User: The target is a DUF2249 domain-containing protein from Aquisalimonas.

Target sequence: MAHTVPKSALEHQYTAVLDLRVHDPRERLPLLELTLGALTPGEDLLLVTDAEPERLRGHIHERYAGVYTWEQLESGPVLWRARLLRLSPDNPA

Starting minibinder: MSSFEKFIELIGIFLATGKYSKKISERTEEKLEEIITTLRLIIRKADKKEKKEIKEYIYKTIDFLEKNKGKYFFYGKLKEELKKLLKEV

All structures and binding effects discussed here are computed, and none has been measured.

The first step makes Arg27 to Leu and Lys45 to Met in the binder's second helix. Arg27 salt-bridges target Asp19 and touches Val22, while Lys45 hydrogen-bonds to the backbone of target Gly37 and Leu39. Summarise the consequence for binding.

Model: Greatly reduced binding is predicted, with no reliable placement on the target. Neither hydrophobic replacement can make those polar bonds, which may explain it. The starting design remains the reference.

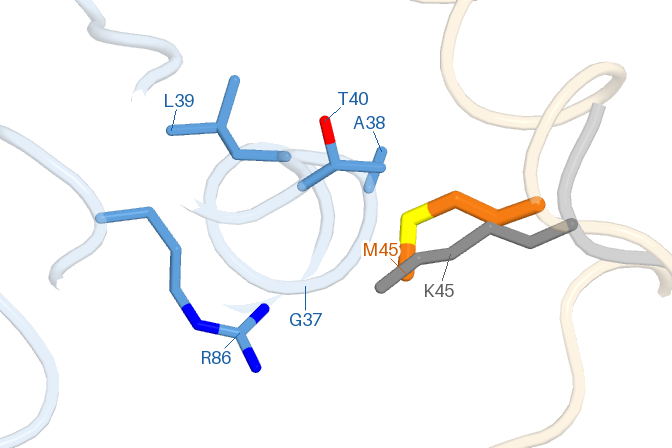
Lys45 to Met near target Gly37, Ala38 and Leu39, with the old side chain gray, the new one orange and the target blue. The close-ups each come from a single predicted structure, whose polar contacts are dashed; a bond that most other predictions lack is treated as absent in the text.

User: Binder Arg44 salt-bridges target Glu43 and hydrogen-bonds to the Ala38 backbone. Is binding worse or better with Arg44 to Ser and Lys45 to Trp?

Model: Much worse, in the prediction, and no convincing complex forms. Serine is short and tryptophan bulky, so this end of the helix probably loses its hold on the target's backbone oxygens.

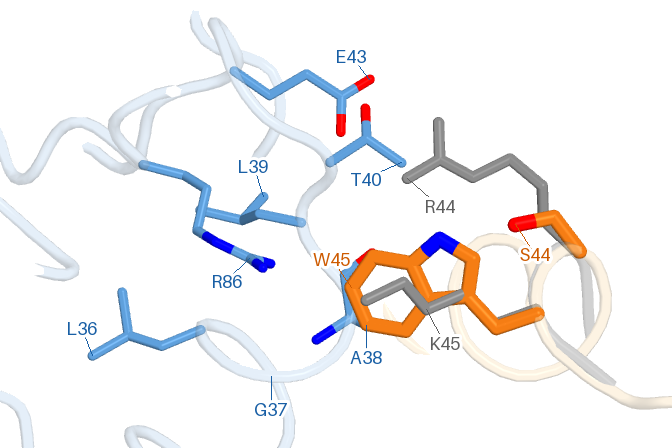
Arg44 to Ser and Lys45 to Trp, overlaid on the reference pose near target Gly37, Ala38 and Glu43.

User: Lys6, in the binder's first helix, rests against target Leu34. State whether Lys6 to Glu with Lys45 to Glu is favourable or unfavourable.

Model: Strongly unfavourable, as modelled, leaving the binder's position uncertain. Glu45 might suit nearby target Arg86, but a carboxylate cannot donate hydrogen bonds to backbone oxygens as lysine does.

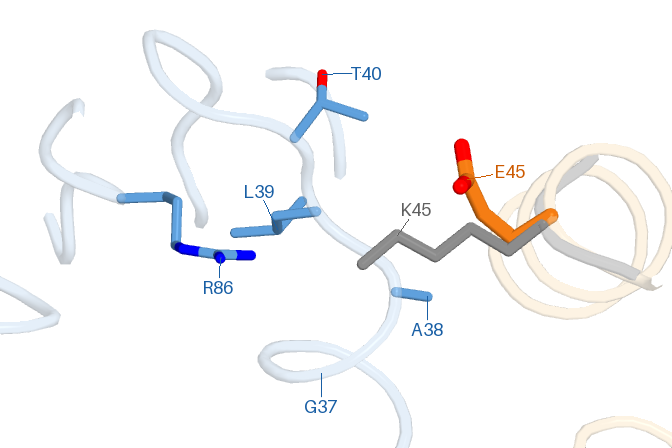
Lys45 to Glu, overlaid on the reference pose near target Gly37, Leu39 and Arg86.

User: In the second helix, binder Glu34 hydrogen-bonds to target His23 and the Asp19 backbone, and binder Leu41 touches target Thr15. Does binding survive Glu34 to Ser and Leu41 to Trp intact?

Model: No, it is predicted to weaken sharply, with no dependable arrangement. Serine is probably too short to reach both partners, and tryptophan may crowd the edge of the site.

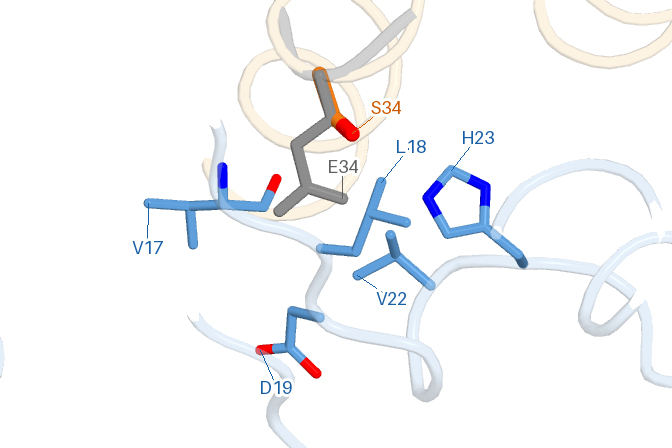
Glu34 to Ser, overlaid on the reference pose near target Leu18, Asp19 and His23.

User: Take binder Lys6 again, against target Leu34, and Arg44, paired with target Glu43. Is the effect of Lys6 to Tyr and Arg44 to Asn on affinity positive, negative, or null?

Model: The computed effect is strongly negative, and the binder finds no clear seat. Asparagine lacks arginine's charge and reach, though the tyrosine could also contribute.

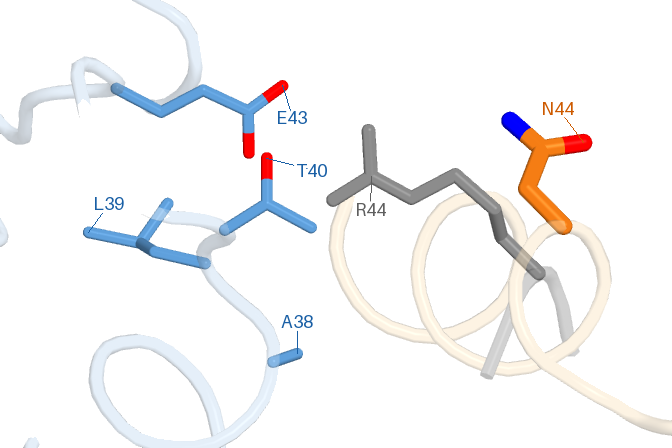
Arg44 to Asn, overlaid on the reference pose near target Ala38 and Glu43.

User: Ile13, in the binder's first helix, leans on target Glu27. I'm worried Ile13 to Leu with Arg44 to Met might wreck binding. Should I be?

Model: Yes, binding is predicted to worsen greatly, with no trustworthy complex. Leucine is a mild substitution, so suspicion falls on methionine, which is long but cannot replace arginine's salt bridge or hydrogen bond.

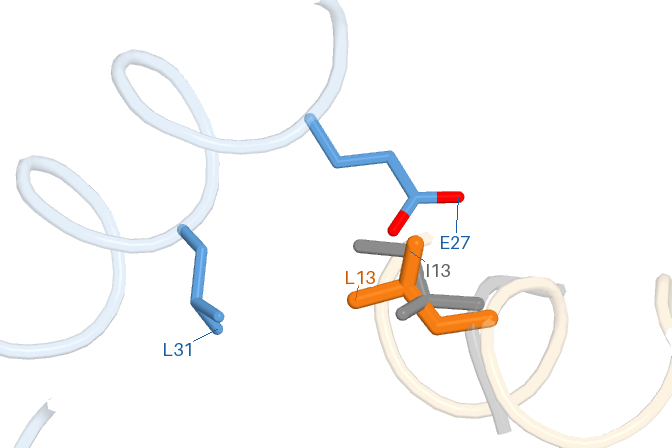
Ile13 to Leu, overlaid on the reference pose near target Glu27 and Leu31.

User: Binder Thr38, midway along the second helix, touches target Leu34 and hydrogen-bonds to Thr35. Summarise what Thr38 to Gln does together with Lys45 to Trp, at the Gly37 contact.

Model: Predicted binding is much reduced, and the docking is unresolved. Glutamine may be too long for this spot, but Trp45 has already appeared in another poor variant and could suffice alone.

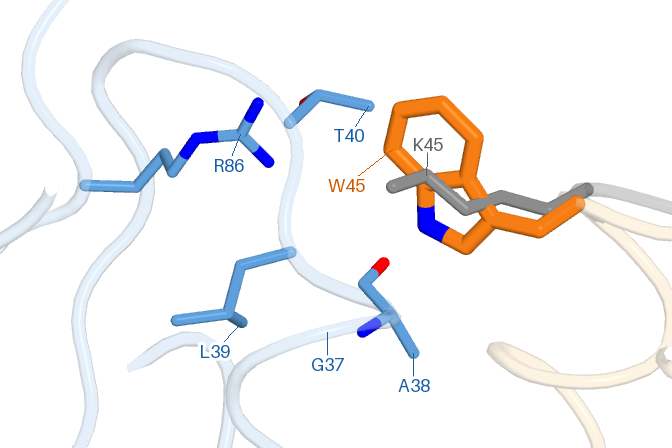
Lys45 to Trp, overlaid on the reference pose near target Gly37, Ala38 and Leu39.

User: In the second helix, binder Glu30 sits near the like-charged target Asp19. Binder Lys31 lies on target Val22 and His23 and salt-bridges Glu27. Worse or better with Glu30 to Val and Lys31 to Pro?

Model: Worse, by prediction, though less drastically. Val30 makes no lasting contact, and Pro31 touches only target Val22. Binder Leu41 picks up target Ala38, but binder Arg27 loses its salt bridge too. Proline removes a charge and probably distorts the helix.

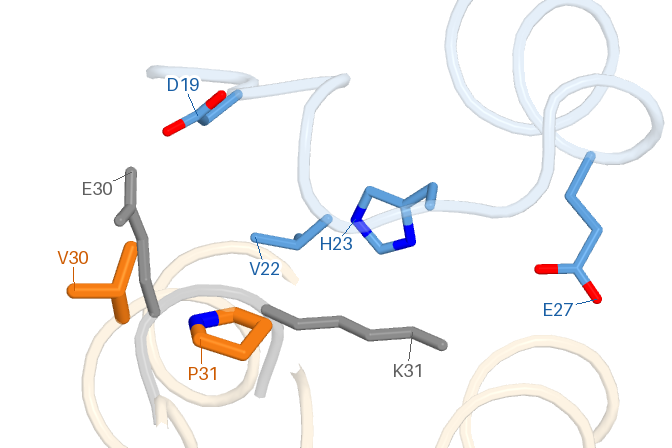
Glu30 to Val and Lys31 to Pro near target Asp19, Val22, His23 and Glu27.

User: Binder Lys6 and Ile13 touch target Leu34 and Glu27, respectively. Is Lys6 to Asp with Ile13 to Asn favourable or unfavourable?

Model: Favourable in the model, and this becomes the reference. Asp6 still meets target Leu34, while Asn13 only grazes target Pro30. Binder Thr38 gains target Leu31, and binder Lys45 sits farther from the like-charged target Arg86, giving up its Ala38 and Leu39 contacts. The binder may settle slightly differently, but neither mutation can take the credit alone.

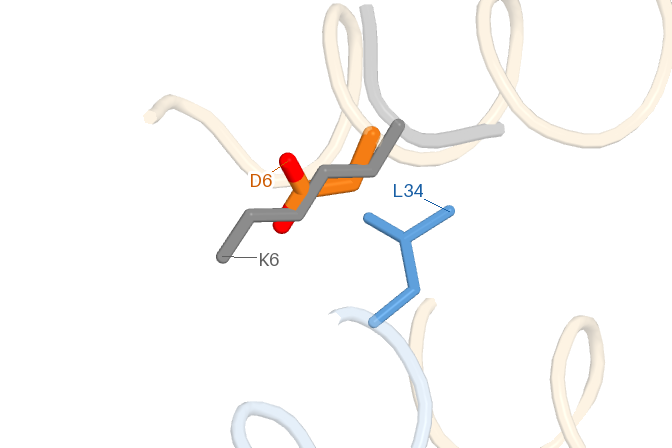
Lys6 to Asp beside target Leu34.

User: In that reference's first helix, Glu9 touches target Leu34, and Thr17 touches target Asp24 and hydrogen-bonds to Glu27. Does binding survive Glu9 to Arg and Thr17 to Val?

Model: No, it is expected to weaken badly, with no reliable placement. Valine has threonine's shape but lacks the hydroxyl that suits this acidic patch. The charge reversal at binder position 9 may also matter.

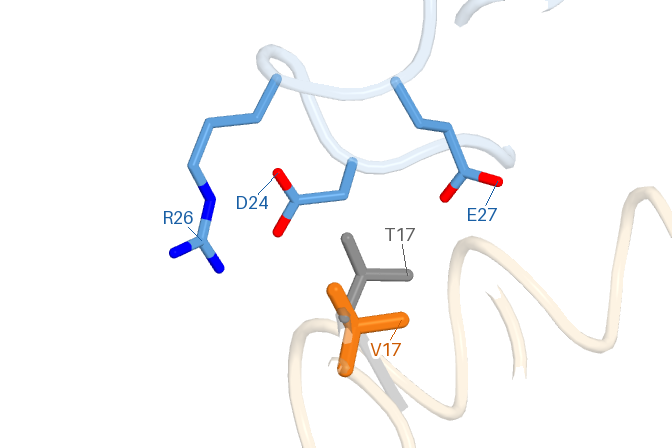
Thr17 to Val, overlaid on the reference pose near target Asp24, Arg26 and Glu27.

User: Binder Thr37, in the second helix, rests on target Ala16, and Lys45 still bonds to the target's Gly37 backbone. Are Thr37 to Ile and Lys45 to Arg positive, negative, or null for affinity?

Model: Strongly negative, the prediction says, although both new residues keep those contacts. Binder Leu10 and Ile35 lose target Leu31, and binder Glu34 comes near the like-charged target Asp19. The larger side chains may nudge the helices out of place.

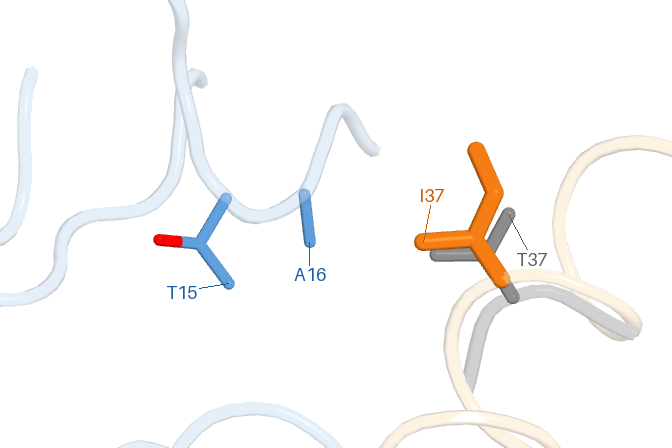
Thr37 to Ile near target Thr15 and Ala16.

User: Binder Leu10, in the first helix, nestles against target Leu31 and Leu34, and binder Glu34 bonds to target Asp19 and His23. Should I worry about Leu10 to Thr with Glu34 to Asp?

Model: Yes, predicted binding falls a long way. Asp34 keeps both hydrogen bonds but no longer reaches target Val17, and Thr10 loses steady contact altogether. Lost hydrophobic packing is a likely cause, though the shorter acid may add to it.

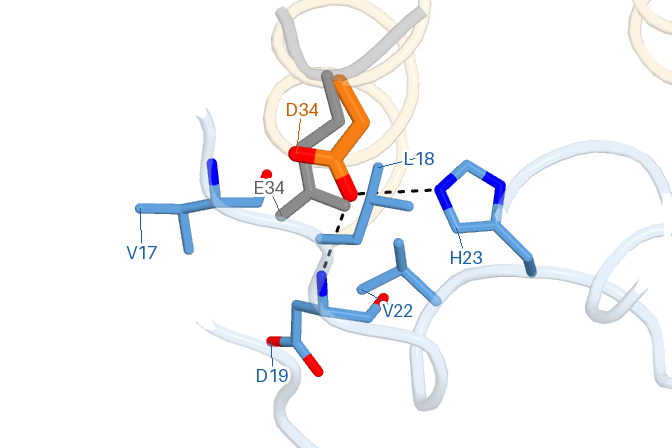
Glu34 to Asp near target Val17, Leu18, Asp19 and His23.

User: Binder Leu10 covers those two target leucines, and binder Arg27 now just sits near the like-charged target Arg21. Summarise the consequence of Leu10 to Ile and Arg27 to Trp.

Model: Binding is modelled as greatly reduced, without a settled complex. Isoleucine's branching may fit poorly, or tryptophan may be too bulky. The old contacts don't distinguish these possibilities.

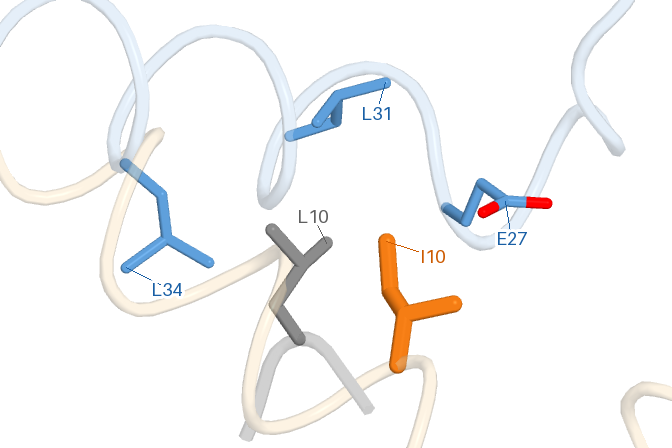
Leu10 to Ile, overlaid on the reference pose near target Leu31 and Leu34.

User: Binder Leu41 touches target Thr15, and Arg44 still holds target Ala38 and Glu43. Is binding worse or better with Leu41 to Phe and Arg44 to Asp?

Model: Far worse, as computed, with no credible docking. Aspartate would face target Glu43 with the same charge, making repulsion plausible. The phenylalanine's share is unknown.

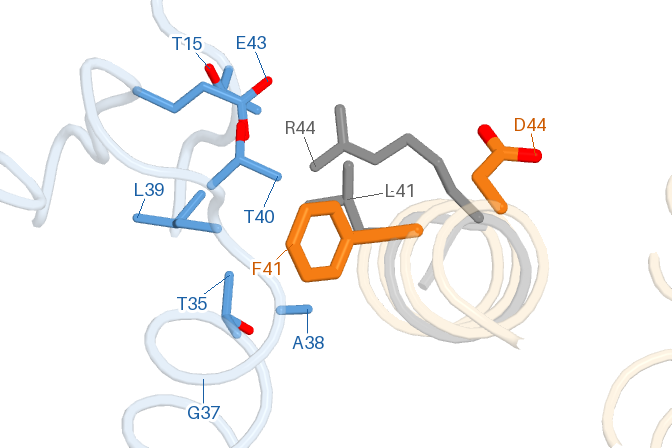
Leu41 to Phe and Arg44 to Asp, overlaid on the reference pose near target Thr15, Ala38 and Glu43.

User: Binder Arg27 lies near target Arg21, and Lys31 pairs with target Glu27. State whether Arg27 to Gly with Lys31 to Leu is favourable or unfavourable.

Model: Very unfavourable in the prediction, and the binder's placement is unclear. Leucine cannot form the salt bridge, and glycine may loosen the helix.

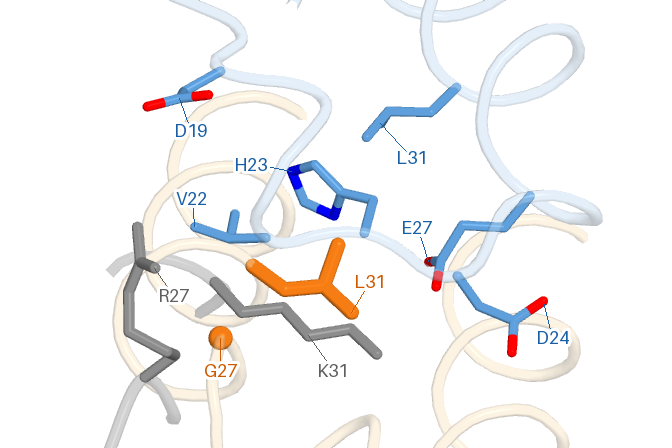
Arg27 to Gly and Lys31 to Leu, overlaid on the reference pose near target Val22, His23 and Glu27.

User: Besides that salt bridge, binder Lys31 touches target Val22 and His23. Phe64, in the binder's third helix, has no steady target contact. Does binding survive Lys31 to Arg and Phe64 to Glu intact?

Model: Yes, and it is predicted to improve, making this the reference. Arg31 keeps all three contacts and Glu64 stays off the interface, while binder Leu10 and Thr38 lose target Leu31. Arginine's broad charged tip may suit target Glu27 better, but the contacts show no obvious gain, and Glu64 could act through the binder's fold.

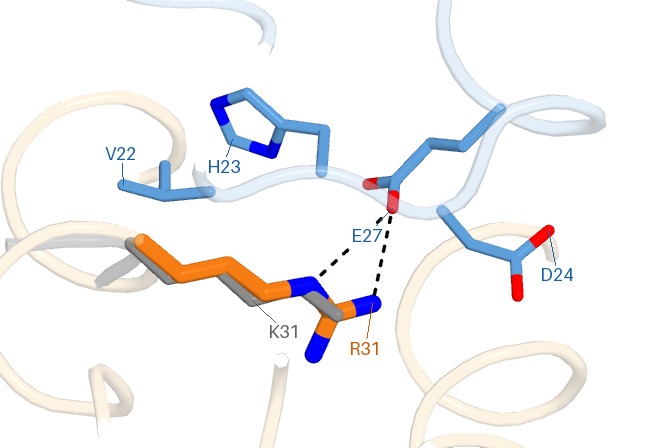
Lys31 to Arg near target Val22, His23, Asp24 and Glu27.

User: Binder Ala16 and Glu29, in the first and second helices, make no lasting target contact. Is the effect of Ala16 to Ser and Glu29 to Lys positive, negative, or null?

Model: Essentially null, as predicted. Neither new residue engages the target, which probably explains it. The reference stays.

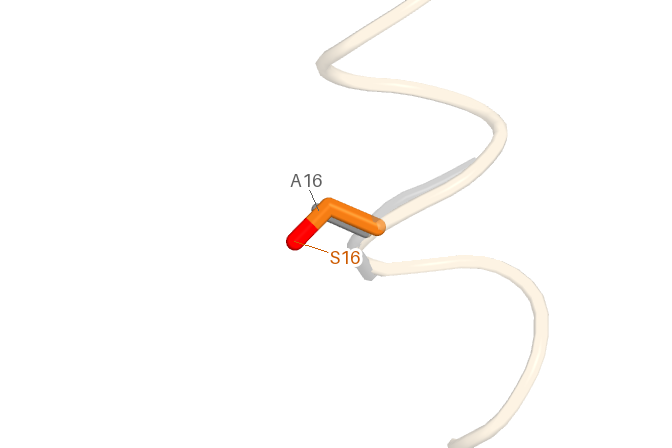
Ala16 to Ser, with no target residue close enough to draw.

User: Binder Asn13 grazes target Pro30, and binder Glu30 now touches target Val22. Might Asn13 to Ile with Glu30 to Thr wreck binding?

Model: No, predicted binding stays about the same, as does the reference. Ile13 regains target Glu27, and Thr30 keeps target Val22. Both positions seem tolerant, which hints that Asn13 was not essential to the earlier gain.

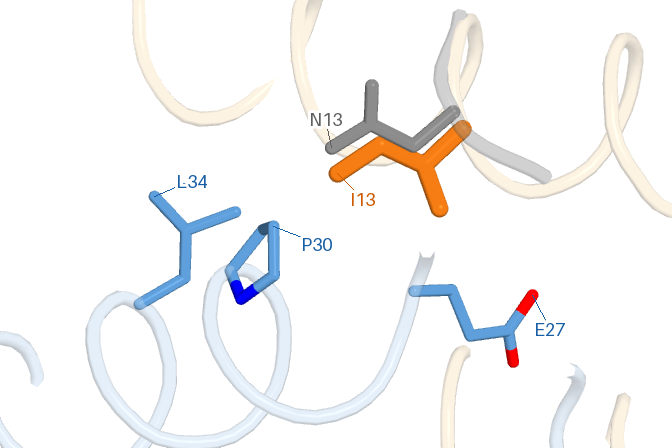
Asn13 to Ile near target Glu27, Pro30 and Leu34.

User: Binder Glu9 still touches target Leu34, and binder Glu34 bonds to target Asp19 and His23. Summarise the consequence of Glu9 to Leu and Glu34 to Leu.

Model: Sharply reduced binding is expected, with no dependable complex. Leucine at binder position 34 can make neither hydrogen bond, probably outweighing any packing gained at position 9.

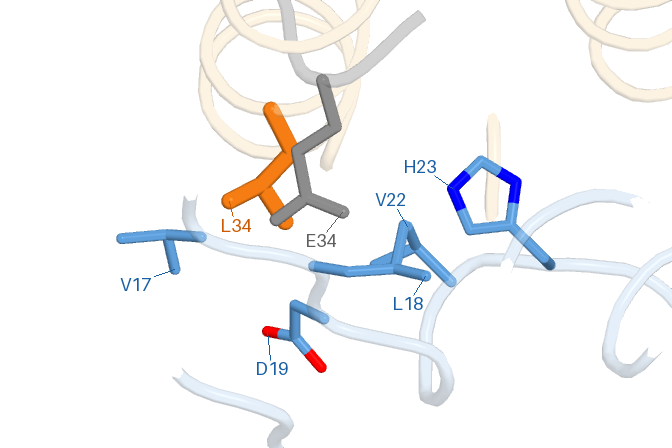
Glu34 to Leu, overlaid on the reference pose near target Leu18, Asp19 and His23.

User: Which design comes out best, and what does this target want?

Model: The best carries Lys6 to Asp, Ile13 to Asn, Lys31 to Arg and Phe64 to Glu. It is predicted to bind far better than the start, with a confidently modelled interface.

Final sequence: MSSFEDFIELIGNFLATGKYSKKISERTEERLEEIITTLRLIIRKADKKEKKEIKEYIYKTIDELEKNKGKYFFYGKLKEELKKLLKEV

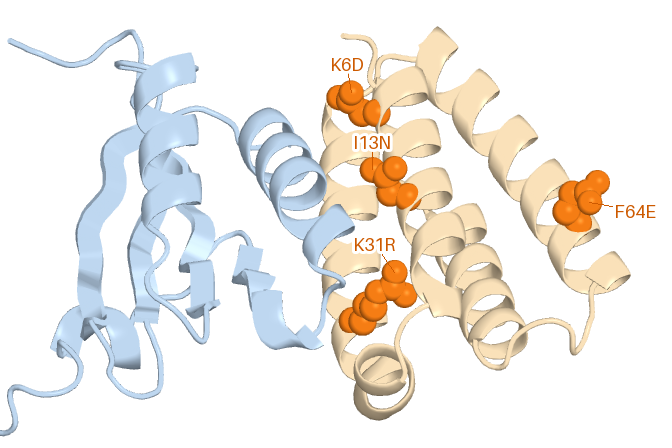
The final complex, with the target pale blue, the binder pale orange and the mutated side chains as orange spheres.

Mutations came in pairs, so lessons about single positions are inferences. The predictions favour long, charged side chains along the binder's second helix: Arg31 for target Glu27, Glu34 for target His23 and the Asp19 backbone, Arg44 for target Glu43 and the Ala38 backbone, and Lys45 for the target's Gly37 backbone. Every variant altering binder position 34, 44 or 45 fares much worse, even with conservative replacements.

Around these, the predictions favour binder Leu10 against target Leu34, binder Ile35 against target Leu31, and small threonines at binder positions 17, 37 and 38. They also support keeping binder Asp6, Glu9, Arg27 and Leu41, while binder positions 13, 16, 29 and 30 appear to have some freedom. They argue against proline or glycine in the second helix, added aromatic bulk at the interface, and trading the charged anchors for hydrophobic, shorter or oppositely charged residues.